The target is a bacterial PAAR domain-containing protein, possibly just one domain of it: MPGIARTSTDAAQGIITGPGSRTVRANNKKVSIERDNVAGHGDSPHSAPRLTSNYSNSVFADGKKVAKSGTVATCGHTVSPGSSDVKVP

The site is a patch of loops, and the binder is an antibody Fv that starts as: VH: EVQLVESGGGVVQPGRSLRLSCAASEFTLSDYEMHWVRQAPGKGLEWVALIIYRSSSTYYADSVKGRFTISRDNSKNTLYLQMNSLRAEDTAVYYCARQLRDDDYYYSGMGVWGQGTTVTVSS VL: EIVMTQSPAFMSATPGDKVNISCKASQDIDNDLNWYQQKPGEAAIFIIQEASKLIPGISPRFSGSGYGTDFTLTINNIESEDAAYYFCLQDDMLPETFGGGTKVEIK

Binder residues carry H: or L: for the heavy or light chain, target residues have no prefix, and numbering is sequential along each chain. All structures and binding changes here are computed, and none has been checked by measurement.

H:Glu33 forms salt bridges with the target's Arg22 and Lys64 but lies near the like-charged Asp62. What does the swap H:E33Y do?

Result: The modelled interaction gets weaker, and no reliable pose emerges. Losing the salt bridges probably costs more than relieving the repulsion gains.

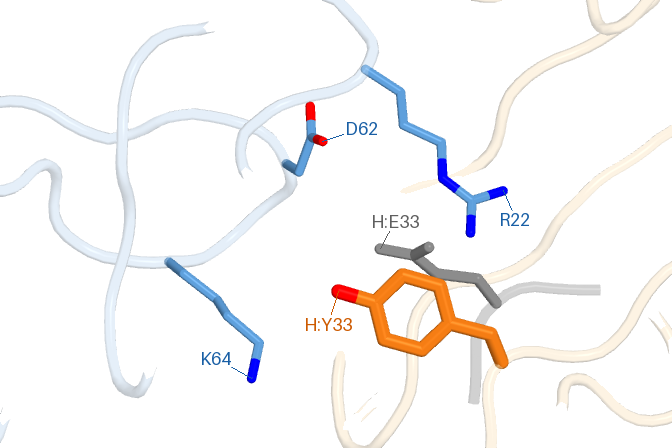
H:E33Y is shown with the old side chain gray, the new one orange, and target residues Arg22, Asp62 and Lys64 blue. The close-ups each come from a single predicted structure, whose polar contacts are dashed; the text counts only contacts that most of the models share.

What about H:E33W/H:L50Y, which puts aromatic rings in place of that glutamate and a leucine that grazes Arg22?

Result: This variant underperforms the starting design in silico and cannot be placed with confidence. The missing negative charge is again a plausible cause.

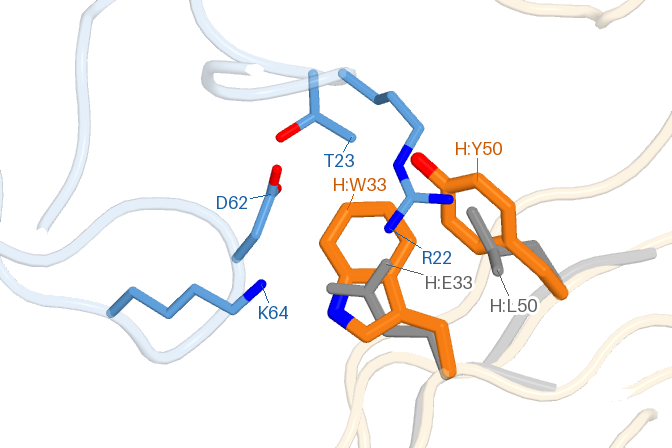
H:E33W/H:L50Y is laid onto the earlier pose beside Arg22, Thr23, Asp62 and Lys64.

H:Ser108 in CDR-H3 only brushes Pro19, while L:Asp30 in CDR-L1 hydrogen-bonds to Ser8 and pairs with Lys29. How does H:S108Y/L:D30N fare?

Result: It is predicted to bind more tightly and becomes the current lead. H:Tyr108 rests against Pro19, and L:Asn30 hydrogen-bonds to Lys29. CDR-H3 also gains contact with Asn37, and H:Asp103 replaces H:Tyr107 at Arg50. Aromatic rings suit proline surfaces, which may help, though neither swap is tested alone.

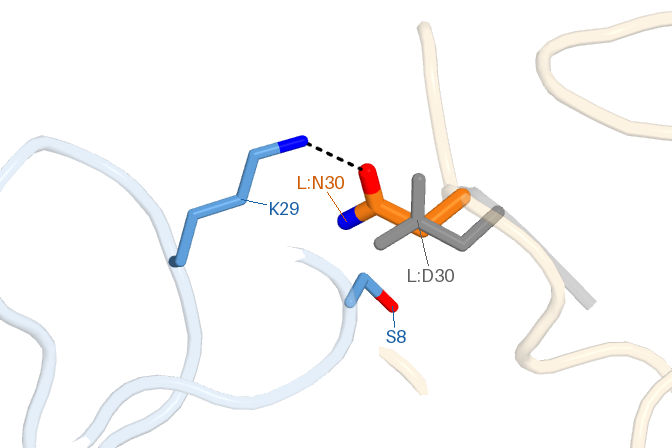
L:D30N appears with Ser8 and Lys29.

In this lead, H:Glu33 pairs with Arg22, L:Asn30 bonds to Lys29, and L:Asp32 pairs with Lys30. What follows from H:E33K/L:N30E/L:D32W?

Result: The calculation strongly disfavors it and finds no dependable pose. A lysine facing Arg22 would be repelled, although the other swaps may contribute.

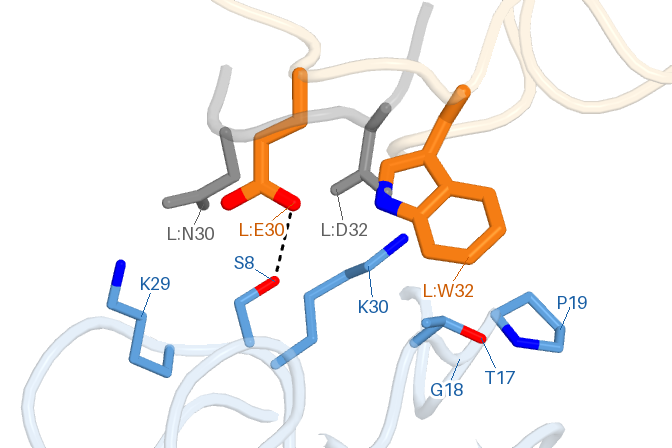
L:N30E/L:D32W is drawn near Ser8, Pro19, Lys29 and Lys30.

Suppose the acids facing Arg22 and Lys30 become neutral, and H:Leu50, now lying against Arg22, is shortened. Where does H:E33T/H:L50V/L:D32Q land?

Result: It is predicted to bind far more weakly, and its pose is uncertain. Polar side chains without charge may be poor substitutes for these acids.

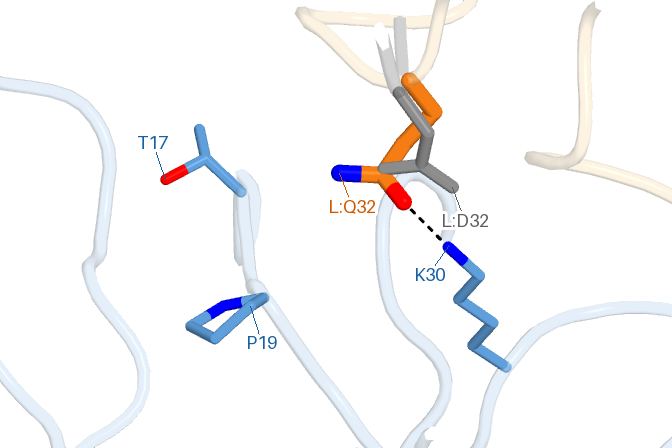
L:D32Q is shown beside Thr17, Pro19 and Lys30.

H:Arg54 in CDR-H2, H:Gln99 in CDR-H3 and L:Lys53 in CDR-L2 have no stable target contacts in the current lead. Does H:R54Y/H:Q99D/L:K53T matter?

Result: The modelled interaction gets stronger, and all three swaps carry forward. In a shifted pose, H:Asp99 forms a salt bridge with Arg22, while H:Tyr54 hydrogen-bonds to Asp62 and lies against it and Gly63. L:Thr53 stays unengaged. Each swap makes the binder less positive, which may suit these basic loops, but the credit cannot be divided.

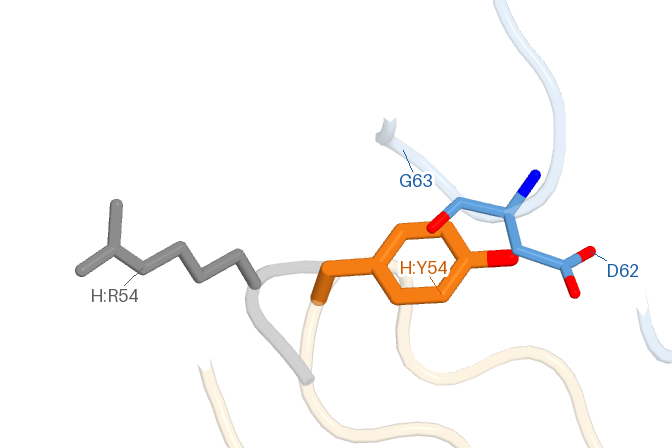
H:R54Y appears with Asp62 and Gly63.

L:Ile55 in CDR-L2 also lacks a steady partner on the target. What happens with L:I55Q?

Result: The variant underperforms badly in silico. The glutamine finds no partner either, but the pose moves, with H:Tyr106 leaving Asn37 and H:Tyr108 reaching Gly20 and Arg22. Direct contacts do not explain the loss; perhaps the isoleucine supports the neighboring loops.

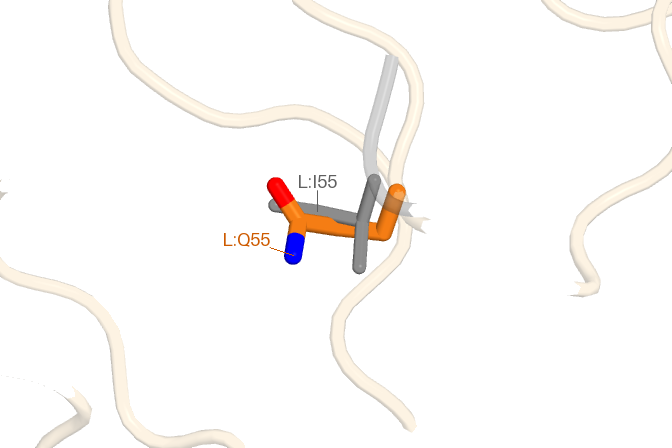
L:I55Q is shown with the old binder laid onto the new pose and no target residue close enough to draw.

L:Asp92 in CDR-L3 holds Arg25 through both a salt bridge and a backbone hydrogen bond. How does L:D92G compare?

Result: Predicted binding is weaker. The backbone bond survives, but the salt bridge disappears and the pose shifts. The charge probably matters, and glycine may also loosen the loop.

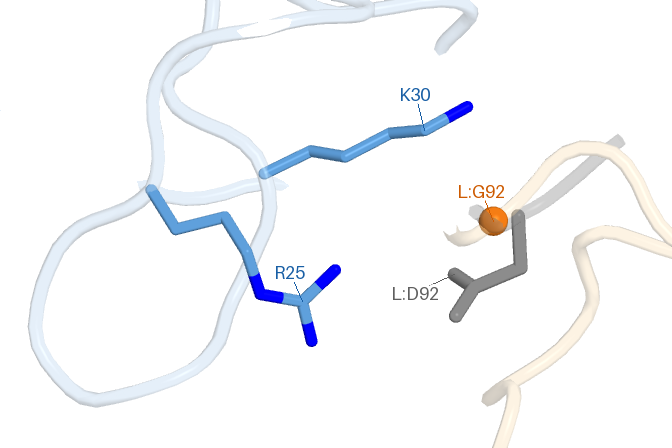
L:D92G is drawn with Arg25 and Lys30.

H:Asp99 pairs with Arg22, H:Arg101 touches Pro19 and the like-charged Arg22, and L:Asp92 holds Arg25. What would you expect of H:D99R/H:R101S/L:D92F?

Result: It is heavily disfavored by the calculation, with no trustworthy pose. Removing acids from both target arginines while bringing a new positive charge toward Arg22 is the likely problem.

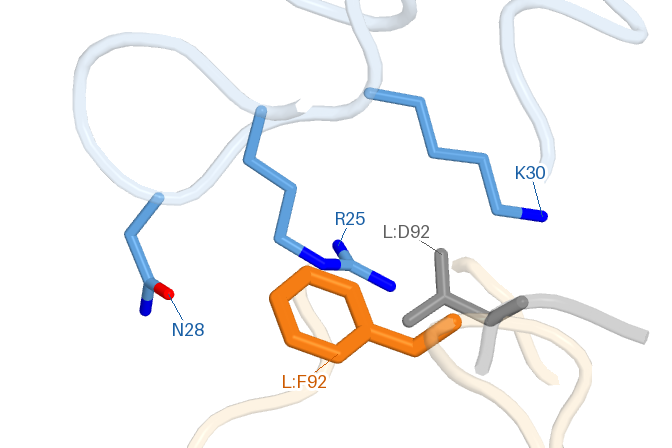
L:D92F appears beside Arg25, Asn28 and Lys30.

H:Tyr54 contacts Asp62 and Gly63, H:Ser56 has no regular partner, and L:Asp32 pairs with Lys30. Which way does H:Y54R/H:S56T/L:D32W go?

Result: Predicted binding is about unchanged, so the current lead stays. Neither new heavy-chain residue engages steadily. L:Trp32 lies against Pro19 and Lys30, H:Tyr59 gains a hydrogen bond to Asp62, and L:Asn30 loses its contacts. Gains may offset losses, and the tryptophan alone seems unlikely to explain the earlier drop with H:E33K/L:N30E/L:D32W.

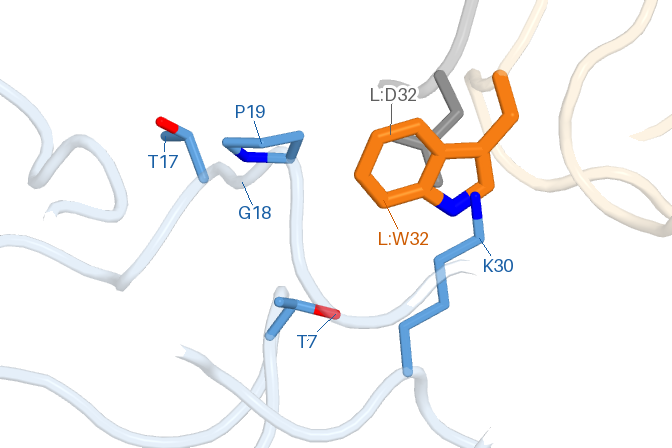
L:D32W is shown near Thr17, Gly18, Pro19 and Lys30.

H:Tyr53 hydrogen-bonds to Lys64, L:Asn31 skims Ser8 and Thr17, and L:Glu50 touches and hydrogen-bonds to Thr17. What comes of H:Y53P/L:N31T/L:E50D?

Result: This variant outperforms the current lead in silico and replaces it. H:Pro53 and L:Thr31 make no lasting contact, and L:Asp50 scarcely reaches Thr17. The contacts do not explain the gain, though proline might stiffen CDR-H2 in a useful shape.

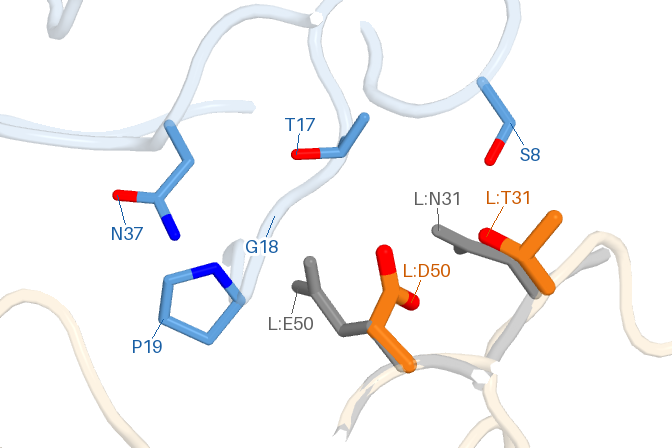
L:N31T/L:E50D is drawn with Ser8, Thr17, Pro19 and Asn37.

H:Tyr54 still sits against Asp62 and Gly63. What does H:Y54R do by itself?

Result: The calculation favors it, and the restored arginine is kept. It lies near the like-charged Lys64, so the benefit is probably indirect. H:Arg101 leaves Pro19 to hydrogen-bond with Asn37 and the Arg35 backbone, which may outweigh its approach to Arg50 and the loss of the H:Asp99 salt bridge. The tyrosine arrived in a favored group, yet is not preferred in this background.

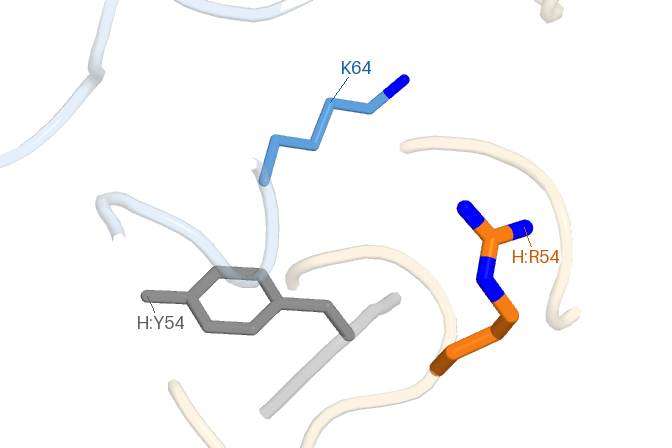
H:Y54R appears near Lys64, with the old binder laid onto the new pose.

H:Ile52 leans on Arg22, and H:Tyr108 covers Gly18 and Pro19. How does H:I52Y/H:Y108V, adding one ring and removing another, turn out?

Result: The modelled interaction gets much weaker. The pose changes, H:Tyr52 meets Asp62 instead of Arg22, H:Val108 reaches only Pro19, and H:Leu50 loses Arg22. Poorer packing around Arg22 and Gly18 may be responsible.

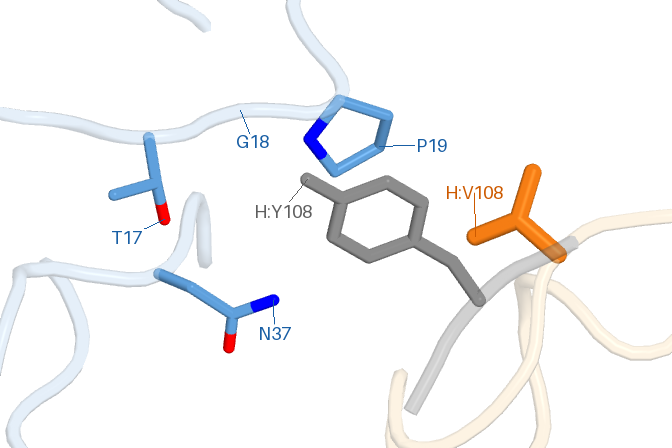
H:Y108V is shown with Thr17, Gly18, Pro19 and Asn37.

H:Arg54 sits near Lys64, H:Arg101 bonds to Arg35 and Asn37, and L:Thr31 is unengaged. What is the effect of H:R54Y/H:R101Y/L:T31N?

Result: The variant is expected to bind far more weakly. H:Tyr101 touches Pro19 and bonds to the Glu34 backbone, while the other new residues only graze the target. Losing the H:Arg101 hydrogen bonds may be costly, even though H:Asp99 regains Arg22.

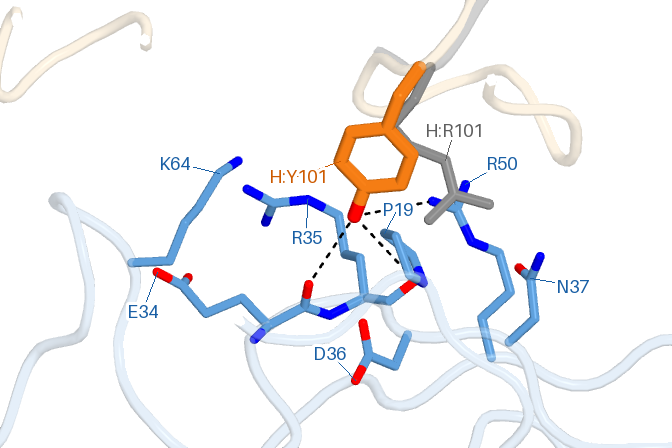
H:R101Y is drawn among Pro19, Glu34, Arg35, Asn37 and Arg50.

H:Glu33 retains its salt bridge to Arg22, and H:Tyr59 rests on Thr23. How does H:E33Y/H:Y59N do?

Result: It underperforms by a wide margin in silico. H:Tyr33 contacts Arg22 and hydrogen-bonds to Asp62, while H:Asn59 loses Thr23. H:Asp99 pairs with Arg22 again, apparently without compensating. Either swap could contribute, but every variant lacking H:Glu33 is disfavored.

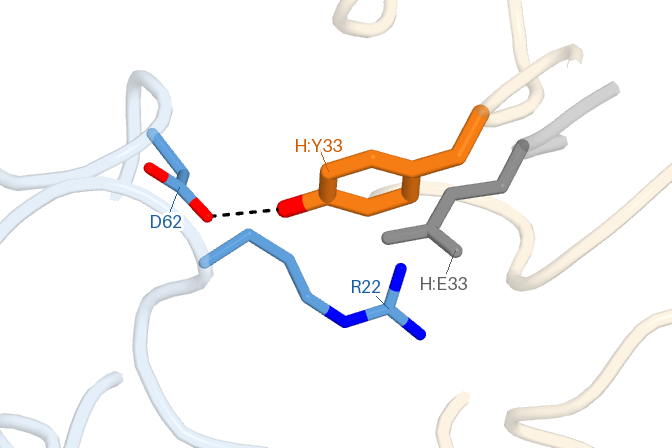
H:E33Y appears beside Arg22 and Asp62.

The best design overall is the lead produced by the lone H:Y54R swap. It differs from the start by H:Y53P/H:Q99D/H:S108Y/L:D30N/L:N31T/L:E50D/L:K53T and is predicted to bind far more tightly, with a confidently modelled interface. Its sequence is: VH: EVQLVESGGGVVQPGRSLRLSCAASEFTLSDYEMHWVRQAPGKGLEWVALIIPRSSSTYYADSVKGRFTISRDNSKNTLYLQMNSLRAEDTAVYYCARDLRDDDYYYYGMGVWGQGTTVTVSS VL: EIVMTQSPAFMSATPGDKVNISCKASQDINTDLNWYQQKPGEAAIFIIQDASTLIPGISPRFSGSGYGTDFTLTINNIESEDAAYYFCLQDDMLPETFGGGTKVEIK

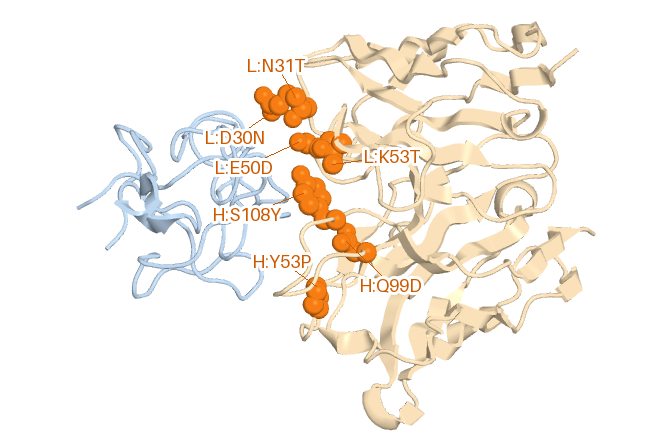
The final complex shows the target in pale blue, the binder in pale orange, and side chains that differ from the start as orange spheres.

So what does this target want? The predictions favor acids facing its arginines: H:Glu33 and L:Glu96 at Arg22, and L:Asp92 at Arg25. Aliphatic H:Leu50, H:Ile52 and L:Leu94 surround Arg22. The lysines seem less demanding, since Lys29 accepts neutral L:Asn30, and Lys30 pairs with L:Asp32 but tolerates tryptophan there in one combination.

The favored design also lays tyrosines on the loops, with H:Tyr108 over Gly18 and Pro19, H:Tyr59 on Thr23, and H:Tyr106 against Asn37, Ala48 and Arg50. H:Arg101 supplies hydrogen bonds to Arg35 and Asn37, and H:Asp103 pairs with Lys64.

The calculations argue against removing the acids at H:33 or L:92, and against combinations that make H:33 or H:99 positive, shrink H:Tyr59 or H:Tyr108, or replace H:Arg101. They also favor keeping hydrophobic L:Ile55, even though it has no steady contact with the target.